# Designing a nanobody against a Pseudomonas DUF1652 protein

The target is a DUF1652 domain-containing protein from an unclassified Pseudomonas.

Target sequence: MFLSALELRNIIESSFLPKRCQCSLSPDLKMTVKVFAEDGTDTLDLLRTDIDAQHLNSCREIHELIAGLRSDLYHHHGENEHHEVLGKAL

Starting nanobody, numbered sequentially along the chain: QVQLVQSGGGLVQAGGSLRLSCAASVRSFIIPNMGWYRQAPGKQRELVADIFLGGTTLYADSGKGRFTISRDNAKNTVYLQMNRLKPEDTAVYYCHAFAMGGGPVDAWGQGTQVTVSS

Backbone model:
């Protein structure tokens, strides 16, 4: 694994701010990412399990993971509000 | 709507240094993820360095040990210090800012040319 478990968790959890995010790593290097709703409950906006952290061995692989999680989050919100919204927002 | 304003860049002799800066227009929150990419002619855009709100940095192998990314959270500004530059560092450098929660931000600077002469 290219990063320490702490470094990987910090990257993932900070990437979802201001949403609360918990990233955990099992002994067999499987990662779980929970992103919570901003309504003060423990309702999840995103849950990804069984992410293989053992094979995160390059900057490219880390970036691809982050991009995939971003895509999954927008899919869970049920609309096509994604990064291109900045070009059309107003 | 987030705009990124890049500064720095230019022509430098091999072995020299440059510092790139990129400031985001937003003042209402701190952008958690900022980074630098580069694209040489005929190549795909590639990651150079990322910095995250928690202080963790990622460096591509090509600049590791020579490049340093840093940020000023109060200004939503990211910097790339490039030392011991080589001709193969010649590229257009782009800053990138993104946030995944709350309201997506995925913005790119317009690019700045870095040219390293032998």
């Amino acid at each position: 694994m290219f990063l320490s478990a702490l470094e990987l968790r910090n990257i993932i959890e900070s990437s979802f701010l201001p949403k609360r995010c918990q990233c955990s790593l099992s002994p067999d290097l499987k990662m779980t990412v929970k992103v919570f709703a901003e309504d003060g409950t423990d309702t999840l906006d995103l849950l990804r399990t069984d992410i293989d952290a053992q094979h995160l061995n390059s900057c490219r692989e880390i970036h691809e993971l982050i991009a995939g999680l971003r895509s999954d989050l927008y899919h869970h919100h049920g609309e096509n509000e994604h990064h291109e919204v900045l070009g059309k927002a107003l | 709507q987030v705009q990124l304003v890049q500064s720095g860049g230019g022509l430098v002799q091999a072995g020299g240094s440059l510092r790139l800066s990129c400031a985001a227009s937003v003042r209402s929150f701190i952008i958690p993820n900022m980074g630098w990419y580069r694209q040489a002619p005929g190549k795909q855009r590639e990651l150079v360095a990322d910095i995250f709100l928690g202080g963790t940095t990622l460096y591509a192998d090509s600049g590791k040990g020579r490049f340093t990314i840093s940020r000023d959270n109060a200004k939503n500004t990211v910097y790339l210090q490039m030392n011991r530059l080589k001709p193969e560092d010649t590229a257009v450098y782009y800053c990138h800012a993104f946030a995944m929660g709350g309201g997506p931000v995925d913005a790119w600077g317009q690019g700045t040319q870095v040219t390293v002469s032998s």

All structures and binding outcomes here were predicted by computer, not measured in the lab.

## CDR1 and CDR2 against the target's helices

The first variant, F52L, was a predicted setback. In the starting design, the binder's F52 in CDR2 lay against the target's I11 and I66, both hydrophobic helix residues. With leucine there, the binder could not be placed reliably. Leucine is also hydrophobic, but it may lack the reach and flat surface to span that pair.

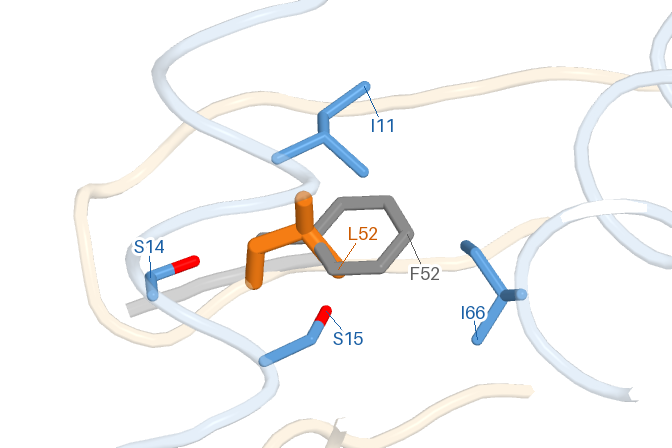
F52L laid onto the earlier design's pose near target I11, S14, S15 and I66, with the old side chain gray, the new one orange and the target's residues blue. Here and below, any dashes link polar atoms that lie close in one sampled model; a bond that most other predictions lack is treated as absent in the text.

Taken together, P32N+D50L appeared to favor binding strongly in the prediction, and this variant became the best design so far. In CDR1, proline had only grazed the target's S14, S15 and L17, whereas asparagine hydrogen-bonded to their backbone. In CDR2, aspartate had hardly met the target's H63, whereas leucine settled against both C59 and H63. An amide suits exposed backbone and leucine can cover a surface without burying a charge, so either mutation could have contributed.

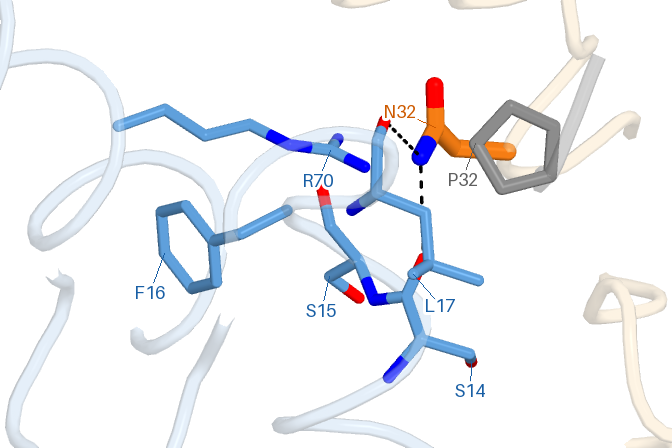
P32N beside target S14, S15, F16, L17 and R70.

N32F was predicted to impair binding severely. The binder's N32 had been bonded to the backbone of target S14, S15 and L17, but phenylalanine, whose ring cannot make such bonds, found no lasting contact. The binder moved, and its M100 picked up a backbone hydrogen bond to target S15, apparently a poor substitute.

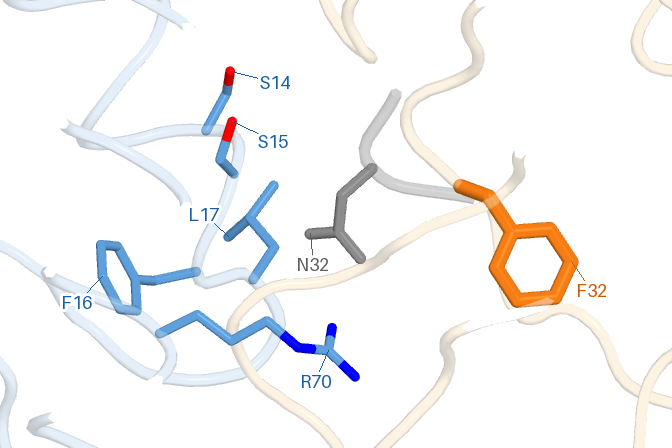
N32F near target S14, S15, F16, L17 and R70.

Next came N32L+F52M, predicted to hurt binding badly. Leucine is about the size of asparagine but has no amide, and it gave up the bonds to the target's backbone. Methionine kept target I11 but traded I66 for S14 and S15. The binder sat differently, and its L50 left target C59 and H63. Both mutations removed contacts, so the blame cannot be divided.

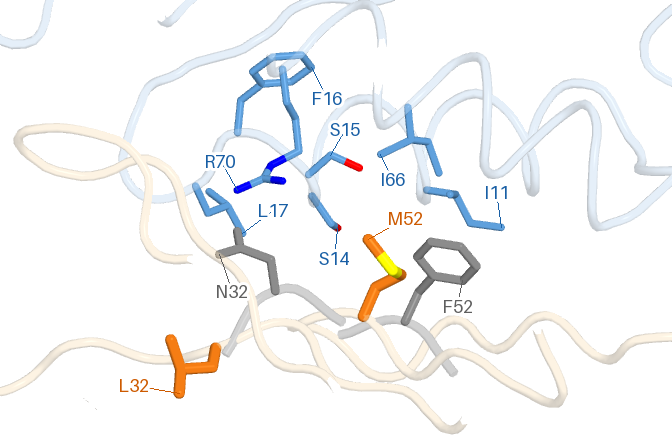
N32L+F52M among target I11, S14, S15, L17, I66 and R70.

The binder bearing F52L+G101F was predicted to engage the target far less tightly than the best design so far. Its G101, in CDR3, had only skimmed target L17 and P18, and the variant had no dependable docked position. Losing the ring that spanned target I11 and I66 had already been costly, so this says little about G101F itself.

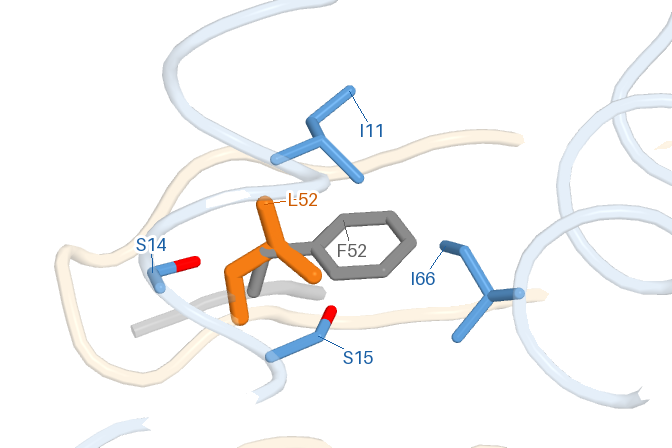
The F52L mutation near target I11, S14, S15 and I66.

N32L+N33S+F52E+G101Y came out as a large predicted setback, again with no trustworthy placement. The binder's N33 had been only marginally in touch with target R70, as had G101 with L17 and P18. The likelier culprits were the other mutations, which removed the amide at 32 and put a charge where F52 had met the target's isoleucines.

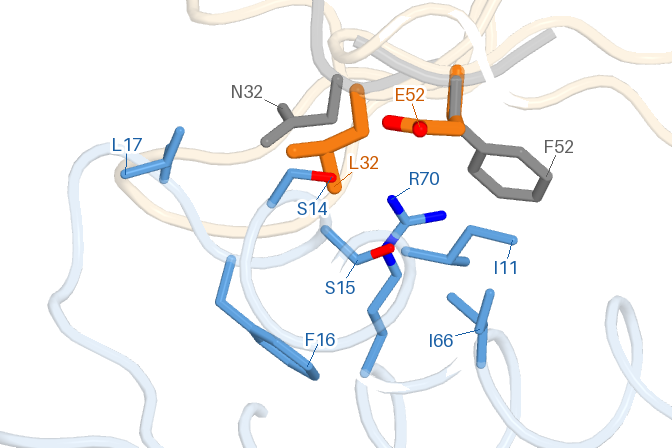
N32L and F52E laid onto the earlier design's pose near target I11, S14, S15, L17, I66 and R70.

## The rings at binder positions 98 and 52

Taken on its own, F98Y was predicted to be binding-neutral, and it was not kept. The CDR3 phenylalanine had rested on target R70, while tyrosine also reached H63, I66 and A67. The binder's N32 and the backbone of its A99 gained hydrogen bonds to R70, but N32 lost its bond to target S15, and binder L58 left target L3. The gains and losses may have cancelled.

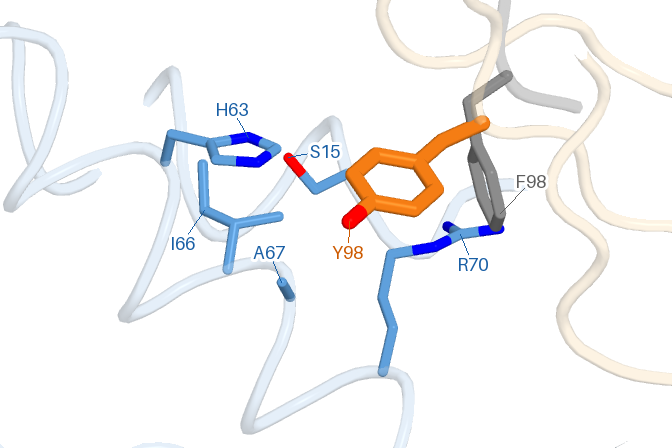
F98Y with target S15, H63, I66, A67 and R70.

F52V weakened predicted binding a great deal. Valine kept target I11 and touched S14, but no longer reached I66. The binder's L50 also came away from target C59 and H63, which suggests that the ring at 52 helps seat its neighbor too.

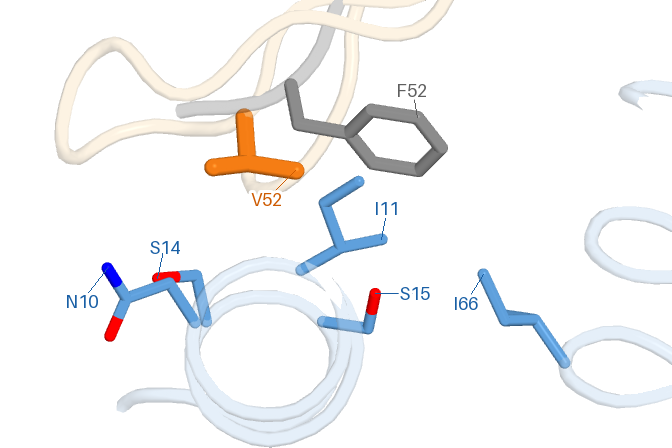
F52V near target N10, I11, S14, S15 and I66.

The slightly larger substitution F52I was also predicted to hurt binding badly. Isoleucine met target N10, I11 and S14 but missed I66. The binder shifted, bringing its F98 onto target H63 and I66, while its L50 again lost C59 and H63. Hydrophobicity alone seems insufficient at 52, where the ring's shape probably matters.

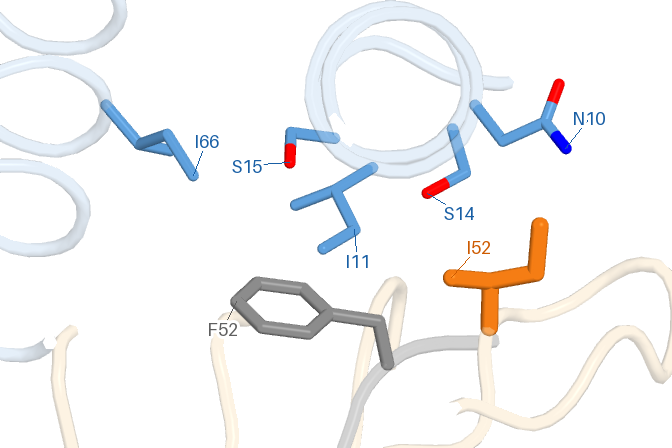
F52I near target N10, I11, S14, S15 and I66.

## CDR3 and the flanks of the interface

The binder bearing P104F was predicted to engage the target more tightly, and it became the best design so far. The CDR3 proline had held no consistent contact in the preceding design, whereas phenylalanine lay against target R70 and Y74. A ring is a natural partner for both arginine's flat end and another aromatic. The binder's M100 also gained target L17, although its N32 lost the bond to S15.

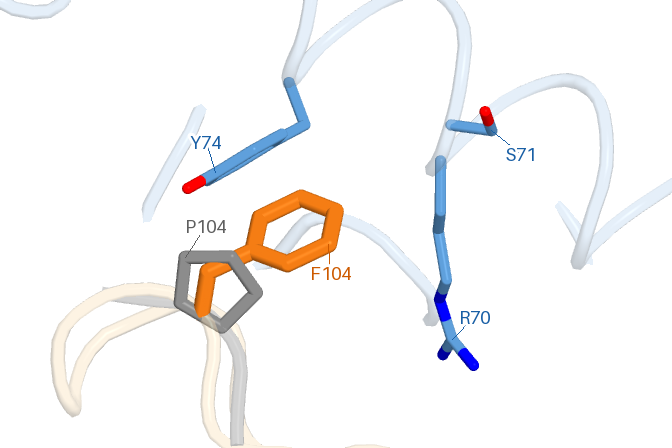
P104F beside target R70, S71 and Y74.

N32Y+L58W was a major setback in the prediction. The binder's N32 had bonded to the backbone of target S14 and L17, and its L58, in CDR2, had nestled among target F2, L3, C59 and I62. With bulky rings at both positions, no credible complex emerged. Given the earlier N32F result, the tyrosine might explain this without the tryptophan.

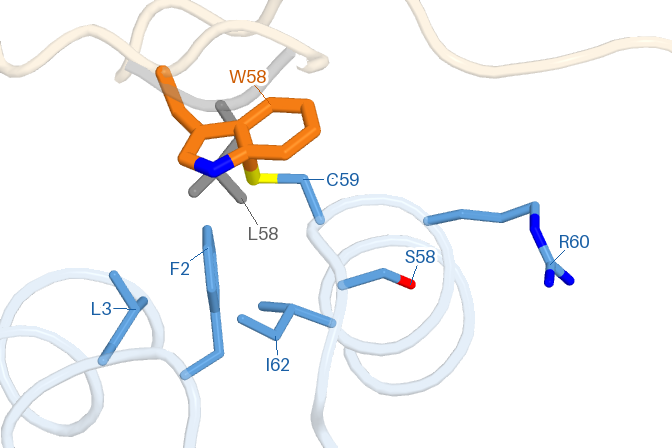
L58W near target F2, L3, S58, C59, R60 and I62.

Together, L58F+F104Y were computed to disfavor binding strongly. Phenylalanine at 58 kept all of leucine's target partners and added I11, while tyrosine at 104 stayed against R70 and Y74. The only loss was between binder L53 and target S14. These contacts do not explain so large a drop.

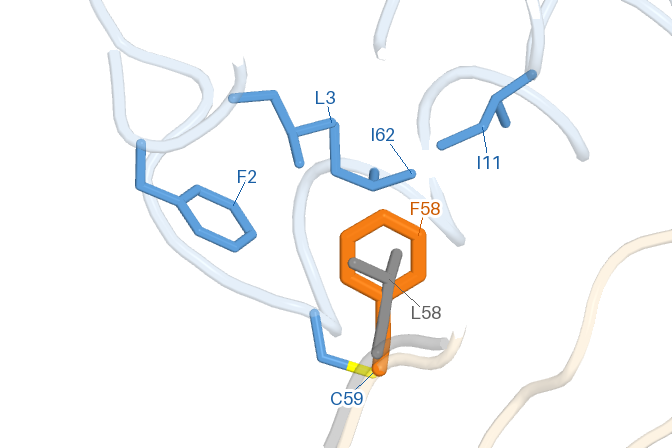
L58F among target F2, L3, I11, C59 and I62.

F98Y, tried again with F104 now in place, was predicted to impair binding. Tyrosine touched target R70 just as phenylalanine had, but the binder's F104 lost its own contact with that arginine. The neighboring rings may have competed for it, which could be why a previously neutral mutation now carried a cost.

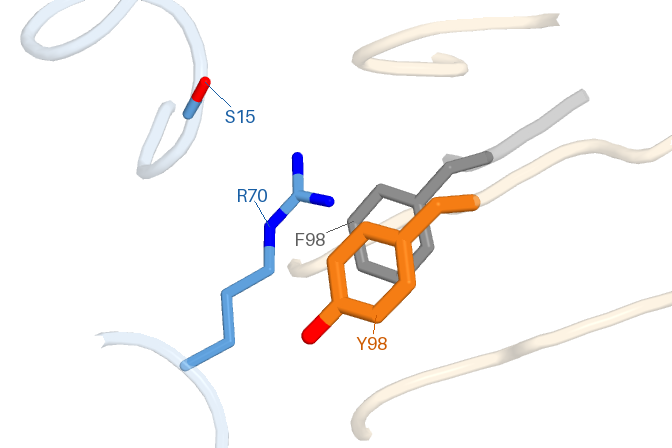
F98Y with target S15 and R70.

## Around the target's L17 loop and R70

L53F was predicted to hurt binding considerably. This CDR2 side chain switched from target S14 to L17, and the binder changed position. Its N33 lost a hydrogen bond to target R70, and its M100 left target L17 and L73. In this setting, the new ring seems to have gained its contact at the expense of others.

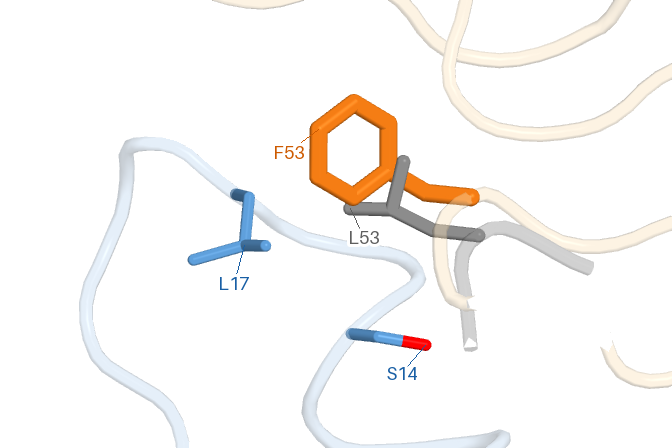
L53F beside target S14 and L17.

The binder bearing M100Y was expected to hold the target far less tightly than the best design so far. The CDR3 methionine had fitted against target F16, L17 and L73, whereas tyrosine met only K19. Binder L53 also lost target S14, and binder F104 lost R70. A flexible chain can probably follow this hydrophobic patch better than a rigid ring with a polar tip.

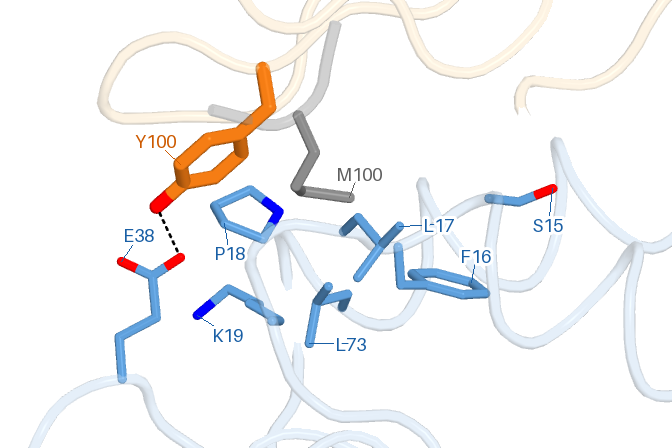
M100Y near target F16, L17, P18, K19 and L73.

N33G+L53N+Y59W+F98W amounted to a large predicted setback. Glycine at 33 removed the hydrogen bond to target R70, and asparagine at 53 left S14 and merely brushed L17. The binder's position 59 remained at the fringe of target C59, and tryptophan at 98 stayed on R70. As the binder moved, its D106 formed a salt bridge with R70 while its F104 lost that contact. No single mutation can be held responsible.

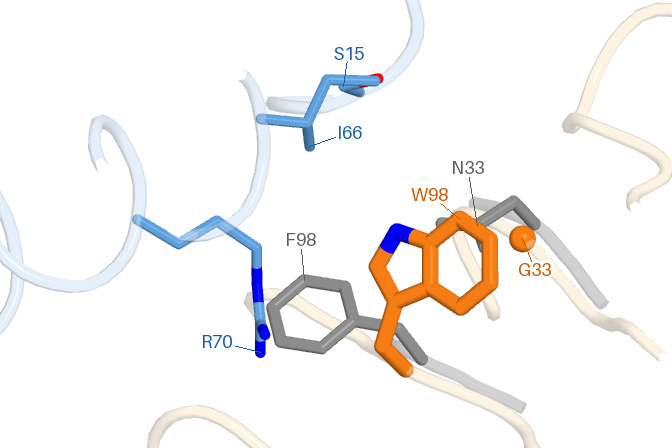
F98W and N33G near target S15, I66 and R70.

Taken on its own, F98E appeared to disfavor binding sharply in the modelled complex. Glutamate formed a salt bridge with target R70, where the ring had rested before. The binder's N32 took over from N33 in bonding to R70, and its I30 gained target L17 and P18 while M100 lost L17. Pairing charges at a protein surface costs them their water, and here it probably did not make up for the missing ring.

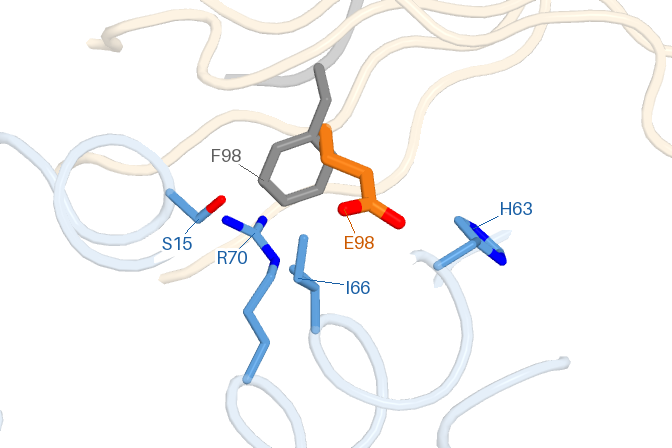
F98E with target S15, H63, I66 and R70.

L53F+T56I+F98Y+D106N was predicted to improve binding, and all four mutations were carried forward in the best design so far. The binder settled into a new position, where F53 kept target S14 and added L17. In CDR2, isoleucine at 56 extended threonine's contact with target I11 to E7. Y98 stayed on target R70 and now both leaned against Y74 and hydrogen-bonded to it, while position 106 had no persistent contact before or after. The binder's N32 regained its bond to target S15, its M100 exchanged L17 and L73 for K19, and its F104 lost R70.

L53F and F98Y had each lowered predicted binding when made alone in the same parent. The gain therefore belongs to the combination, perhaps because the new position accommodated both rings.

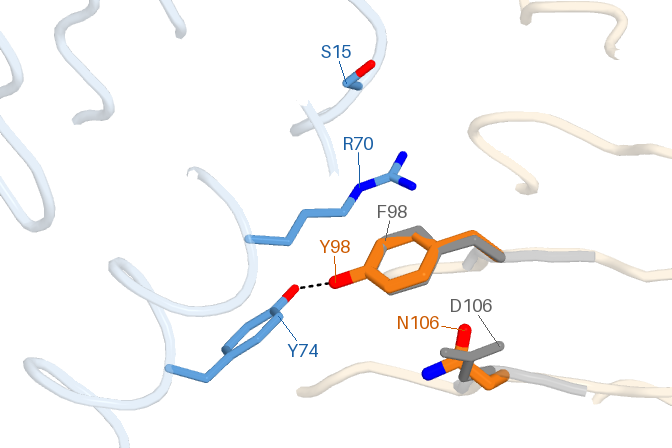
F98Y and D106N near target S15, R70 and Y74.

The CDR1 pair I30L+N32S was predicted to hurt binding badly. Leucine kept isoleucine's contact with target P18 and added L17. Serine still bonded to the backbone of target S14 and S15 and gained a bond to R70, but it lost L17. The binder's F53 also left target S14, and its Y98 lost the hydrogen bond to Y74. Serine may be too short to replace asparagine, although I30L could have played a part.

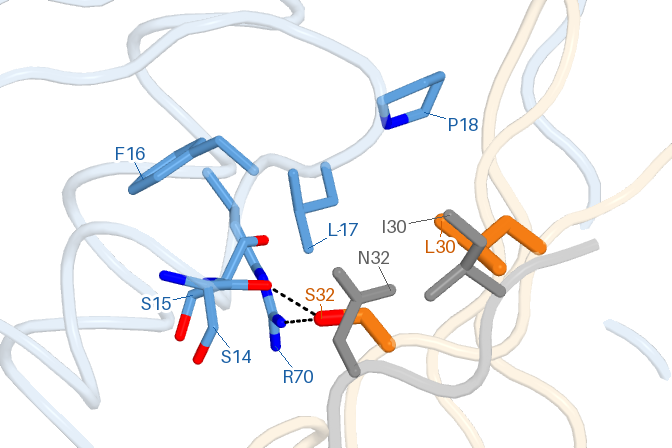
I30L+N32S beside target S14, S15, L17, P18 and R70.

## What this target wants from a binder

The best design overall carried P32N+D50L+L53F+T56I+F98Y+P104F+D106N. It was predicted to bind far better than the starting nanobody, with a confidently modelled interface.

Final sequence: QVQLVQSGGGLVQAGGSLRLSCAASVRSFIINNMGWYRQAPGKQRELVALIFFGGITLYADSGKGRFTISRDNAKNTVYLQMNRLKPEDTAVYYCHAYAMGGGFVNAWGQGTQVTVSS

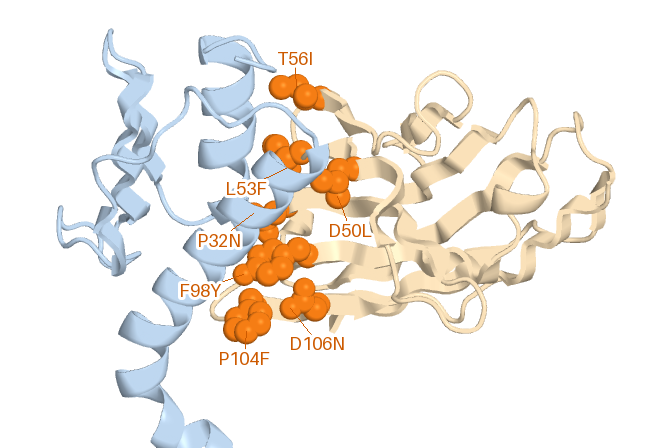
The whole final complex, with the target pale blue, the binder pale orange and the side chains that differ from the start shown as orange spheres.

The predictions favor a largely hydrophobic binder surface with a well-placed polar anchor. That anchor is asparagine at 32, bonded to the backbone of target S14, S15 and L17. Phenylalanine at 52 spans target I11 and I66, and every variant that replaced the binder's N32 or F52 fared worse. Beside them, the binder's leucines at 47 and 50 cover target C59 and H63, and its leucine at 58 sits among F2, L3, C59 and I62. The binder's Y37 and N33 add hydrogen bonds to target H63 and R70, respectively.

In CDR3, the predictions favor aromatic rings at 98 and 104, facing the target's R70 and Y74, and a flexible methionine at 100, near target F16. Tyrosine at 98 and phenylalanine at 53 were favored only as part of a set with I56 and N106.

The predictions argue against a bulky or hydrophobic residue at 32, an aliphatic replacement at 52, tyrosine at 100, and exchanging the ring at 98 for a salt bridge. Larger rings at 58 also did poorly, though only alongside other mutations. Throughout, a new contact was no guarantee of better predicted binding, particularly when neighboring residues lost theirs.